# Designing a nanobody against ribosomal protein uS17

The target is small ribosomal subunit protein uS17 from Syntrophotalea carbinolica: MSKIRGNRKTRVGVVISDKMDKTVVVKVDQMVKHPIYKKYIKRRVTFKAHDEENRCNVGDKVSVVETRPLSRDKRWRVREILEKNVIL

The starting nanobody, numbered sequentially along its chain: QVQLVESGGGLVQAGGSLRLSCAASGYTDSIAQMGWYRQAPGKERELVAGISLGRGTIYYADSVKGRFTISRDNAKNTVYLQMNSLKPEDTAVYYCAARLYFDPDGAYWGQGTQVTVSS

Predicted structure:
């Protein structure tokens, strides 16, 4: 049995731009514990994810997985489209 | 900042055809998607057809597949809904809608155009 590899991070988010070839912008909401108030708050982040087959559209709910940097700003890849956006 | 104006609605006999138009104005370069919804009396608004302006993806509701065709002008500011083989069940107010890049929760809506299909 080969050595077990570490898990890459996965996130679920919504595509907010599909203008770029093979690249989408994804918005992800995270629940983080506020260090002072000791309760969870929602934090919103956006990042670029690779979409090799240009299958994502704005509004799609997607699963992305962390990968080695594909460019300065692209460290994620679309793993799966969880819900197709039924355009609007 | 984006305005949508529908036209082409009216009264038509079952089996007939109509073509709806939706002209967009304002910040049209920010439009990621355009589409058509409809709402019959007493029913929820439903998506009929849509088109992604970035990648050209087209969607149709199952109830209209094969009968309706969405298309866009080469200028990319106008979308059309060609409605063939109309049924009384297609009677509704049809709304044009647009979704912008970077704001997937928001939508712009036209005022609607009535389509009535008589049997």
């Amino acid at each position: 049995m080969s050595k077990i590899r570490g898990n890459r991070k996965t996130r679920v988010g919504v595509v907010i731009s599909d203008k770029m070839d093979k690249t989408v912008v994804v918005k992800v909401d995270q629940m983080v514990k506020h260090p002072i108030y000791k309760k969870y708050i929602k934090r919103r982040v956006t990042f670029k994810a690779h979409d090799e087959e240009n299958r994502c559209n704005v509004g799609d709910k997607v699963s992305v997985v962390e990968t080695r940097p594909l460019s300065r700003d692209k460290r994620w890849r679309v793993r799966e489209i969880l819900e197709k956006n039924v355009i609007l | 900042q984006v305005q949508l104006v529908e036209s082409g609605g009216g009264l038509v006999q079952a089996g007939g055809s109509l073509r709806l138009s939706c002209a967009a104005s304002g910040y049209t370069d920010s439009i990621a998607q355009m589409g058509w919804y409809r709402q019959a009396p007493g029913k929820e608004r439903e998506l009929v057809a849509g088109i992604s302006l970035g990648r050209g993806t087209i969607y149709y509701a199952d109830s209209v597949k094969g009968r309706f065709t969405i298309s866009r002008d080469n200028a990319k500011n106008t979308v059309y809904l060609q409605m063939n083989s109309l049924k009384p069940e297609d009677t509704a107010v049809y709304y044009c809608a647009a979704r912008l890049y970077f704001d997937p929760d928001g939508a712009y809506w036209g005022q609607g155009t009535q389509v009535t299909v008589s049997s």

All structures here are computed rather than measured, and each change in binding reflects how a structure prediction model rates that variant's interface.

## Round 1: R55A

With R55A, in CDR2, computed binding drops sharply. The binder's Arg55 forms a salt bridge with target Asp51 and hydrogen bonds to Asn54 and the backbone of Asp18, Met20 and Cys56, while resting against Asp18 and Asn54. Alanine has neither the reach nor the charged, hydrogen-donating tip, and the variant cannot be placed reliably on the target. The arginine probably anchors the binder by tying these target loops together. The starting design remains the current lead.

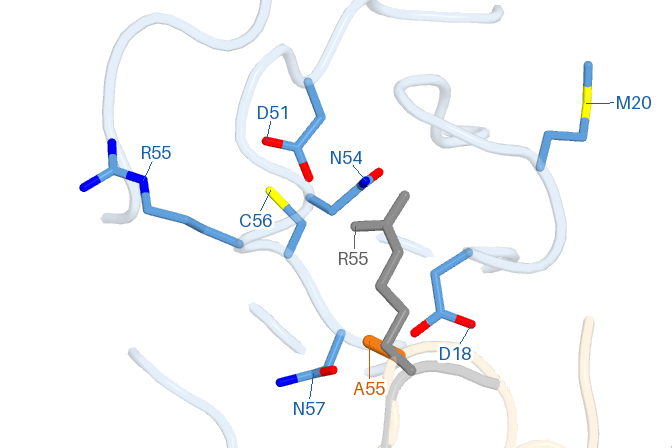
R55A near target Asp18, Met20, Asp51, Asn54 and Cys56, with the old side chain gray, the new one orange and target residues blue. In every panel, a dashed line is a polar contact in that particular model; the text counts only contacts that most of the models share.

## Round 2: I51T/F102R

I51T/F102R sends computed binding down. In CDR3, Phe102 lies against target Ile16 and Ser17, on a strand, and makes a main-chain hydrogen bond with Ile16. Arg102 only grazes Ile16, and the binder's Arg99 also loses its bond to the target's Val58 backbone. Position 51, in CDR2, is marginal with either side chain. A charged group may suit the nonpolar Ile16 poorly, though the two replacements are not separated. Neither is kept.

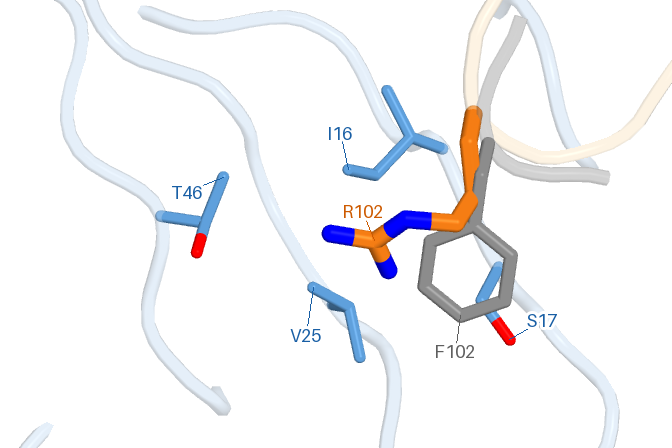
F102R beside target Ile16, Ser17, Val25 and Thr46.

## Round 3: F102L

F102L leaves computed binding about level. Leucine keeps both the main-chain bond and the packing with target Ile16, but gives up Ser17. Elsewhere, binder Thr57 and Pro104 stop packing against target Asn57 and Val14, respectively. The aromatic ring thus seems dispensable when another hydrophobic side chain covers Ile16. With nothing gained, Phe102 stays.

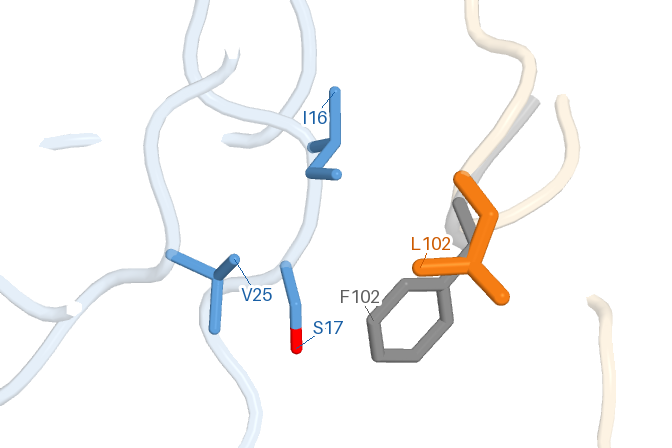
F102L beside target Ile16, Ser17 and Val25.

## Round 4: M34W/R99N

Under M34W/R99N, computed binding holds roughly steady. Arg99, in CDR3, hydrogen bonds to target Asn85 and the Val58 backbone and leans on Val58 and Leu88, whereas Asn99 merely brushes Leu88. Position 34, in CDR1, stays peripheral.

Binder Tyr37 gains a bond to the target's Ile87 backbone and Pro104 moves from Val14 to Val58, while binder Thr57 loses its packing on Asn57. The new contacts may offset the losses, but the pair is not carried forward.

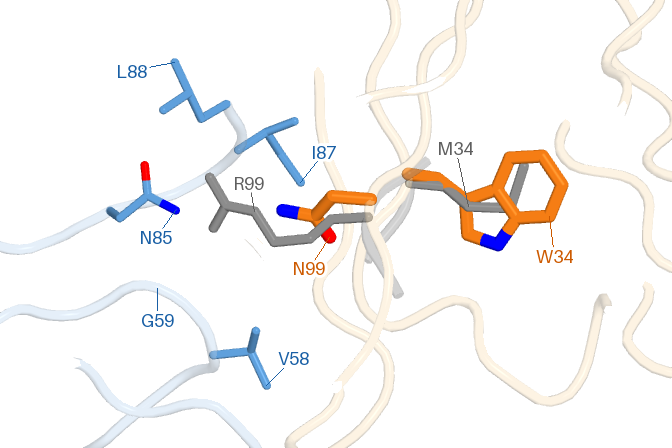
R99N and M34W with target Val58, Asn85, Ile87 and Leu88.

## Round 5: R55M/F102I

After R55M/F102I, computed binding falls steeply, and no dependable pose emerges. Methionine is long and flexible, but it cannot reproduce the binder arginine's salt bridge to target Asp51 or its hydrogen bonds. Given round 1, that loss could be enough, so little can be concluded about isoleucine at binder position 102. The current lead stands.

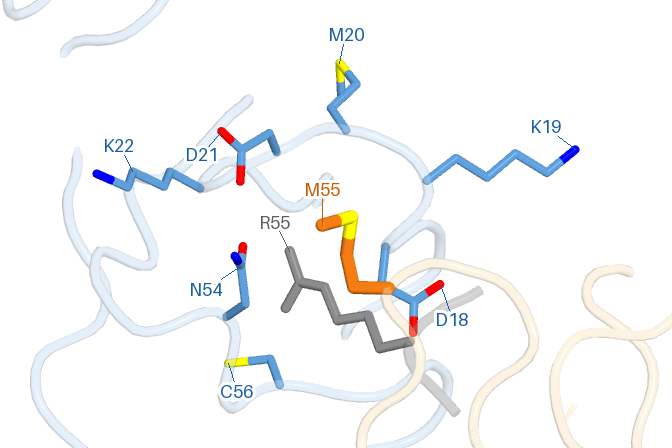
R55M among target Asp18, Lys19, Met20, Asn54 and Cys56.

## Round 6: G50W/F102V

The pair G50W/F102V lowers computed binding and leaves the pose uncertain. Gly50, in CDR2, lies just within reach of target Ile87, where tryptophan may be too bulky. Valine, shorter than phenylalanine or leucine, may also cover target Ile16 less well. Either could be responsible, and both are dropped.

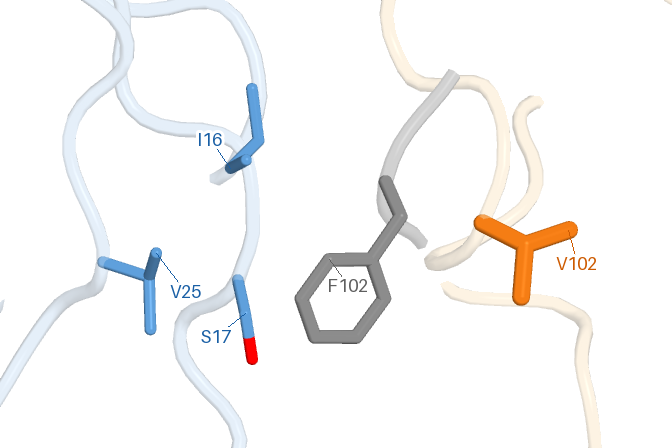
F102V, with the variant laid onto the earlier design's pose, near target Ile16, Ser17 and Val25.

## Round 7: D29S/M34V

With D29S/M34V, computed binding goes up. Both CDR1 positions are at the margin: residue 29 skims target Lys19 before and after, and residue 34 trades a faint contact with Leu88 for one with Ile87.

The gains appear elsewhere, as framework Tyr37 bonds to the target's Ile87 backbone and CDR3 Ala107 packs against Leu88. The target's C-terminal tail may settle better against the binder, though neither replacement can be credited alone. This variant becomes the current lead.

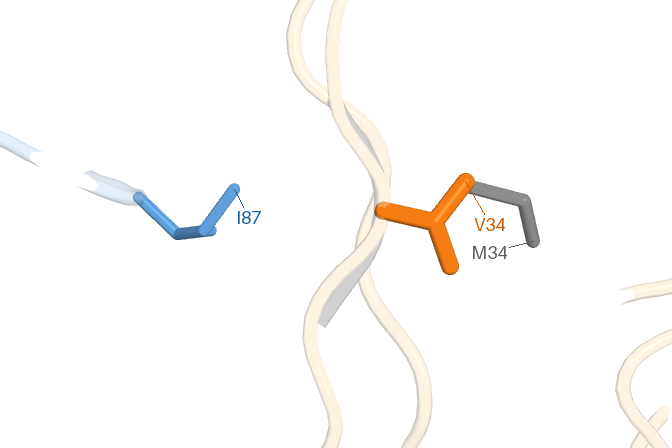
M34V next to target Ile87.

## Round 8: G50A/A107G

G50A/A107G raises computed binding. Ala50 adds a methyl group in CDR2 that lightly touches target Val86, where glycine was near Ile87. In CDR3, Gly107 gives up alanine's contact with target Leu88, and binder Gln33 loses its bond to the Val58 backbone. These contacts do not explain the improvement. Both replacements join the current lead.

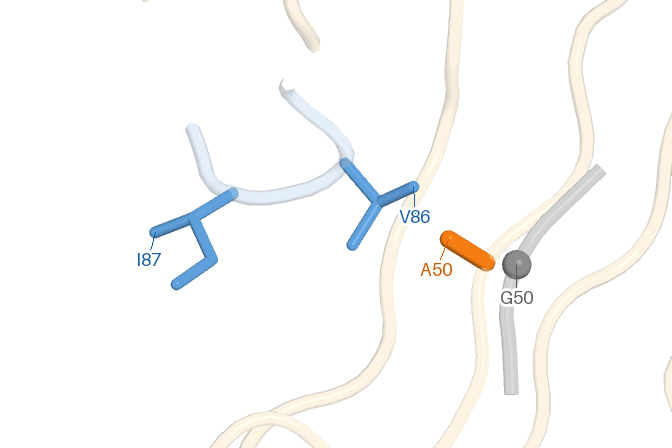
G50A next to target Val86 and Ile87.

## Round 9: Q33N/R99L

For Q33N/R99L, computed binding goes down. In the current lead, binder Arg99 bonds to the backbone of target Val58 and to both the backbone and side chain of Asn85, while packing against Val58 and Ile87. Leucine offers only nonpolar contact, here with Val58 and Leu88. In CDR1, Asn33 reaches the Val58 backbone where Gln33 has no stable partner, but this apparently fails to compensate. The pair is set aside.

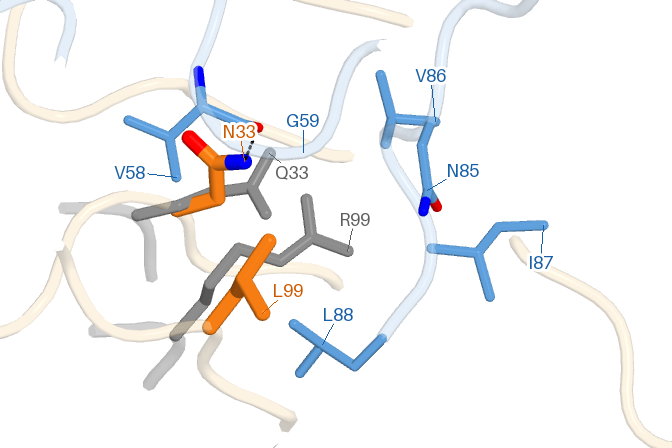
R99L and Q33N with target Val58, Asn85, Ile87 and Leu88.

## Round 10: R99L/D103Y

Combining R99L/D103Y also reduces computed binding. Leu99 preserves the packing against target Val58 and Ile87 but none of the arginine's hydrogen bonds, although binder Gln33 picks up the Val58 backbone. CDR3 position 103 makes no lasting target contact as aspartate or tyrosine. The missing polar bonds are the likelier cause, and the current lead is retained.

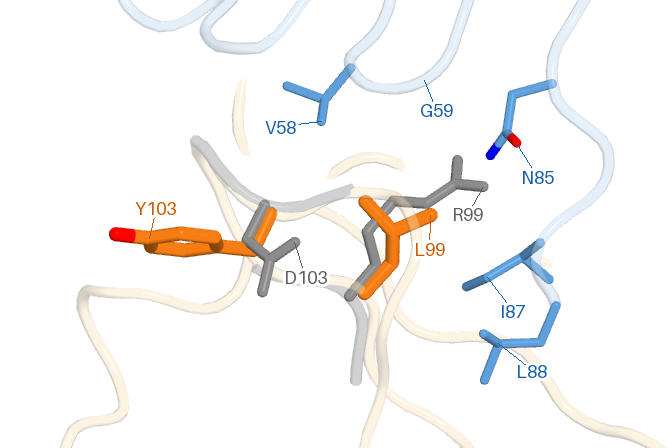
R99L and D103Y with target Val58, Asn85, Ile87 and Leu88.

## Round 11: R99V

R99V alone brings computed binding down a long way. Valine still meets target Val58 and Ile87, but its side chain cannot hydrogen bond. The disturbance spreads: binder Leu47 leaves Ile87, Ser52 loses its bond to target Asn57, and Thr57 stops packing there, although Gln33 now touches that asparagine. In this design, Arg99 appears to help position neighbouring contacts, and it stays.

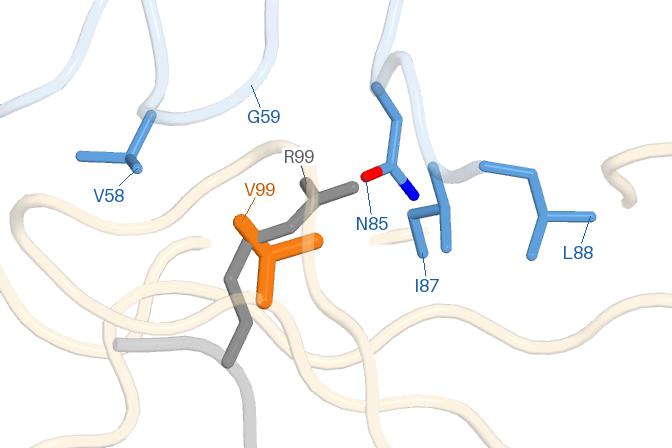
R99V with target Val58, Asn85, Ile87 and Leu88.

## Round 12: R99L/F102G

With R99L/F102G, the fall in computed binding is large. Leu99 again packs without hydrogen bonding. Gly102 retains the main-chain bond to target Ile16 but has no side chain to cover Ile16 and Ser17. Framework Tyr37 loses its bond to target Leu88, and Leu47 separates from Val86 and Ile87.

New contacts, including a salt bridge from binder Asp105 to target Lys27, do not rescue the design. How much the glycine costs is unclear, and neither replacement is adopted.

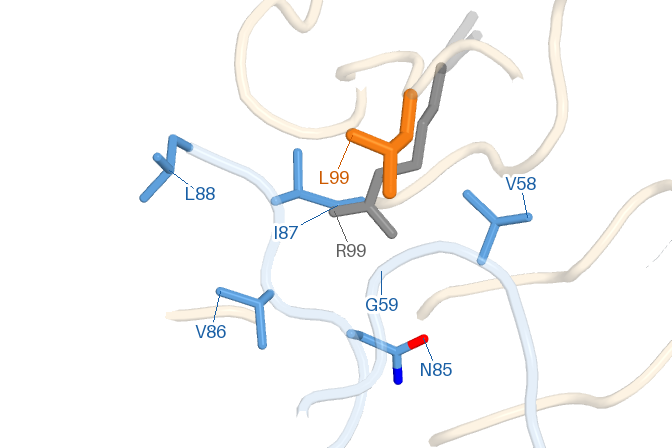
R99L with target Val58, Asn85, Val86, Ile87 and Leu88.

## Round 13: R99L

Tested by itself, R99L cuts computed binding severely. Packing on target Val58 and Ile87 survives, but the arginine's hydrogen bonds vanish. Binder Gln33 and Leu47 shift toward target Asn85, while the framework again loses its hold on Val86, Ile87 and Leu88.

Leucine is therefore sufficient for a drop like that of round 12, and the milder drops in rounds 9 and 10 hint that its partners there softened the loss. Arg99 is kept. It probably secures the target's tail in this design, although round 4 shows that an earlier background can manage with Asn99 alongside Trp34.

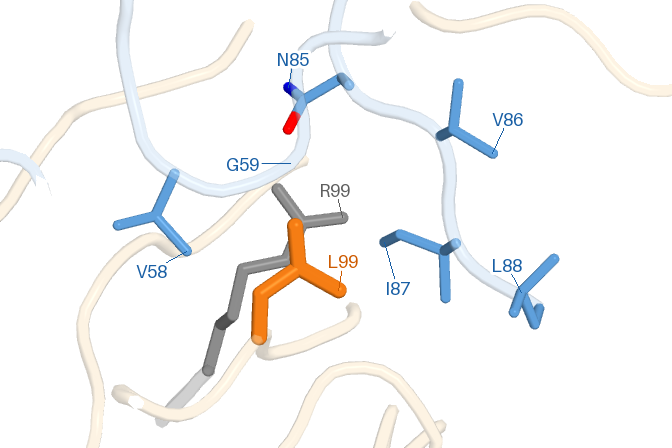
R99L on its own, with target Val58, Asn85, Val86, Ile87 and Leu88.

## Round 14: S29G/Y101K

S29G/Y101K drives computed binding far down, leaving no trustworthy pose. Tyr101, in CDR3, spreads its ring across target Ser17, Lys19 and Val58. Lysine lacks that flat surface and would bring a positive charge near Lys19. Since binder Ser29 only skirts Lys19, the tyrosine is the stronger suspect, though glycine could also loosen CDR1. Both are discarded.

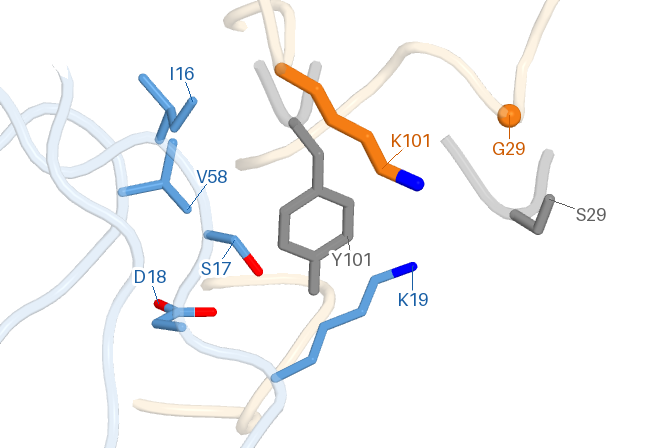
Y101K and S29G with target Ser17, Asp18, Lys19 and Val58.

## Round 15: R55S/R99S

Under R55S/R99S, computed binding plunges. Binder Ser55 makes a bond to target Asn57 in place of the arginine's whole network, which in the current lead includes the Thr23 backbone. Ser99 scarcely reaches target Ile87 and Leu88. Binder Ser52 and Thr57 lose their bonds to Asn57, and Tyr37 its bond to Leu88. Serine is polar but presumably too short to stand in for these arginines, so the current lead is unchanged.

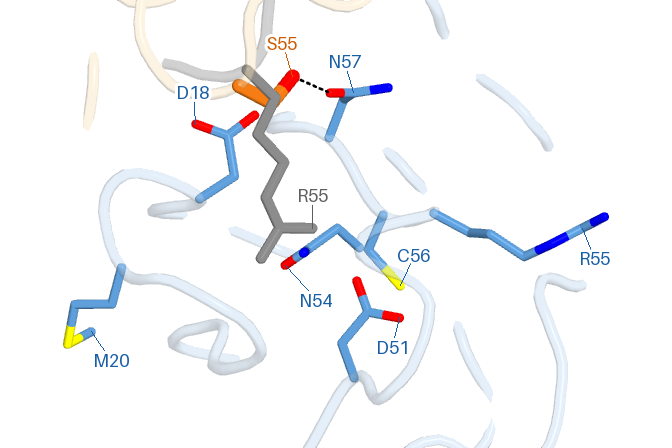
R55S near target Asp18, Met20, Asp51, Asn54, Cys56 and Asn57.

## Round 16: S52Y

Computed binding, with S52Y, goes up. In CDR2, Ser52 hydrogen bonds to target Asp18 and Asn57, while tyrosine gives up those bonds and packs against Asn57. Binder Gln33 gains a bond to the target's Val86 backbone, and Arg99 loses one to the Asn85 side chain. A broad ring against this loop seems to be worth more than the serine's polar contacts, perhaps helped by the shift in Gln33. The variant takes over as the current lead.

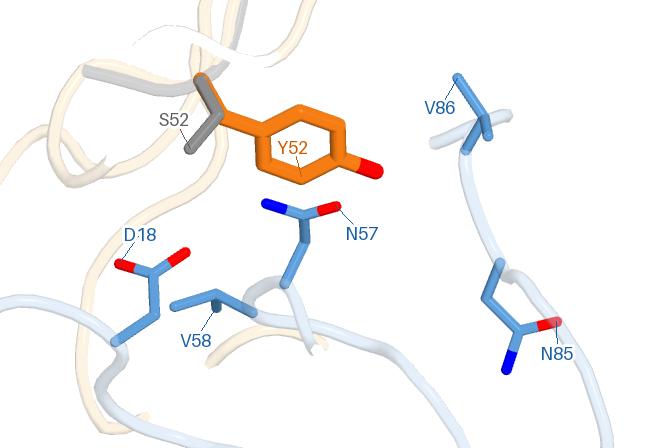
S52Y with target Asp18, Asn57, Val58, Asn85 and Val86.

## Round 17: T57R/Y101H

T57R/Y101H moves computed binding down. Binder Thr57, in CDR2, both bonds to and packs against target Asn57. Arginine loses those contacts and places its charge near target Lys84. The smaller His101 keeps target Lys19 but no longer covers Ser17 or Val58. Binder Ser29 and Phe102 gain contacts with Lys19 and Val25, respectively, while Pro104 leaves Gly59. Repulsion and reduced packing may both contribute, and the pair is not kept.

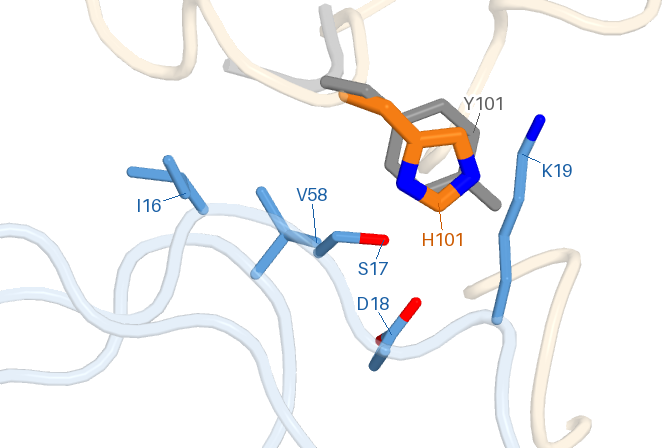
Y101H with target Ser17, Asp18, Lys19 and Val58.

## What this target wants

The best design is that of round 16, carrying D29S/M34V/G50A/S52Y/A107G. Its modelled interface is confident, and its computed binding is far above that of the start.

Its sequence is: QVQLVESGGGLVQAGGSLRLSCAASGYTSSIAQVGWYRQAPGKERELVAAIYLGRGTIYYADSVKGRFTISRDNAKNTVYLQMNSLKPEDTAVYYCAARLYFDPDGGYWGQGTQVTVSS

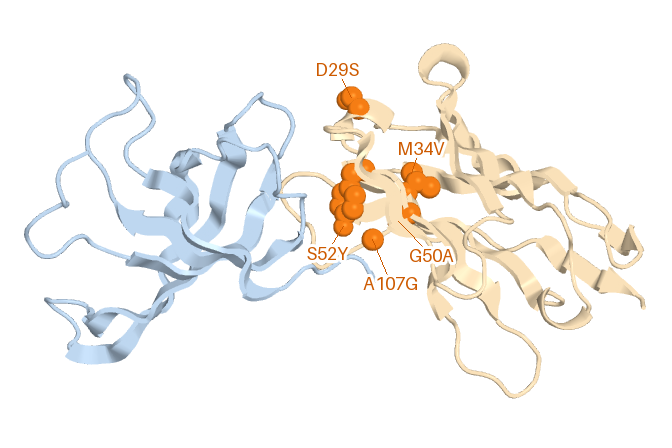
The whole final complex, with the target pale blue, the binder pale orange and side chains that differ from the start as orange spheres.

The predictions favor two long, hydrogen-donating side chains on the binder. Arg55 engages target Asp51, Asn54 and the surrounding backbone, while Arg99 links the Val58 backbone to the C-terminal tail. Binder Gln33, Tyr37, Leu47, Tyr59 and Trp109 hold that tail through backbone hydrogen bonds and nonpolar packing.

They also favor broad packing surfaces: Tyr52 beside Thr57 on target Asn57, Tyr101 across target Ser17, Lys19 and Val58, and phenylalanine or leucine at binder position 102 over target Ile16. Small residues at binder positions 29, 34, 50 and 107 do well, though only tested in pairs.

The predictions argue against removing the binder's Arg55 or putting leucine or valine at position 99. Less firmly, since these come from paired replacements, they discourage a bulky residue at binder position 50 and positive charge at 57, 101 or 102.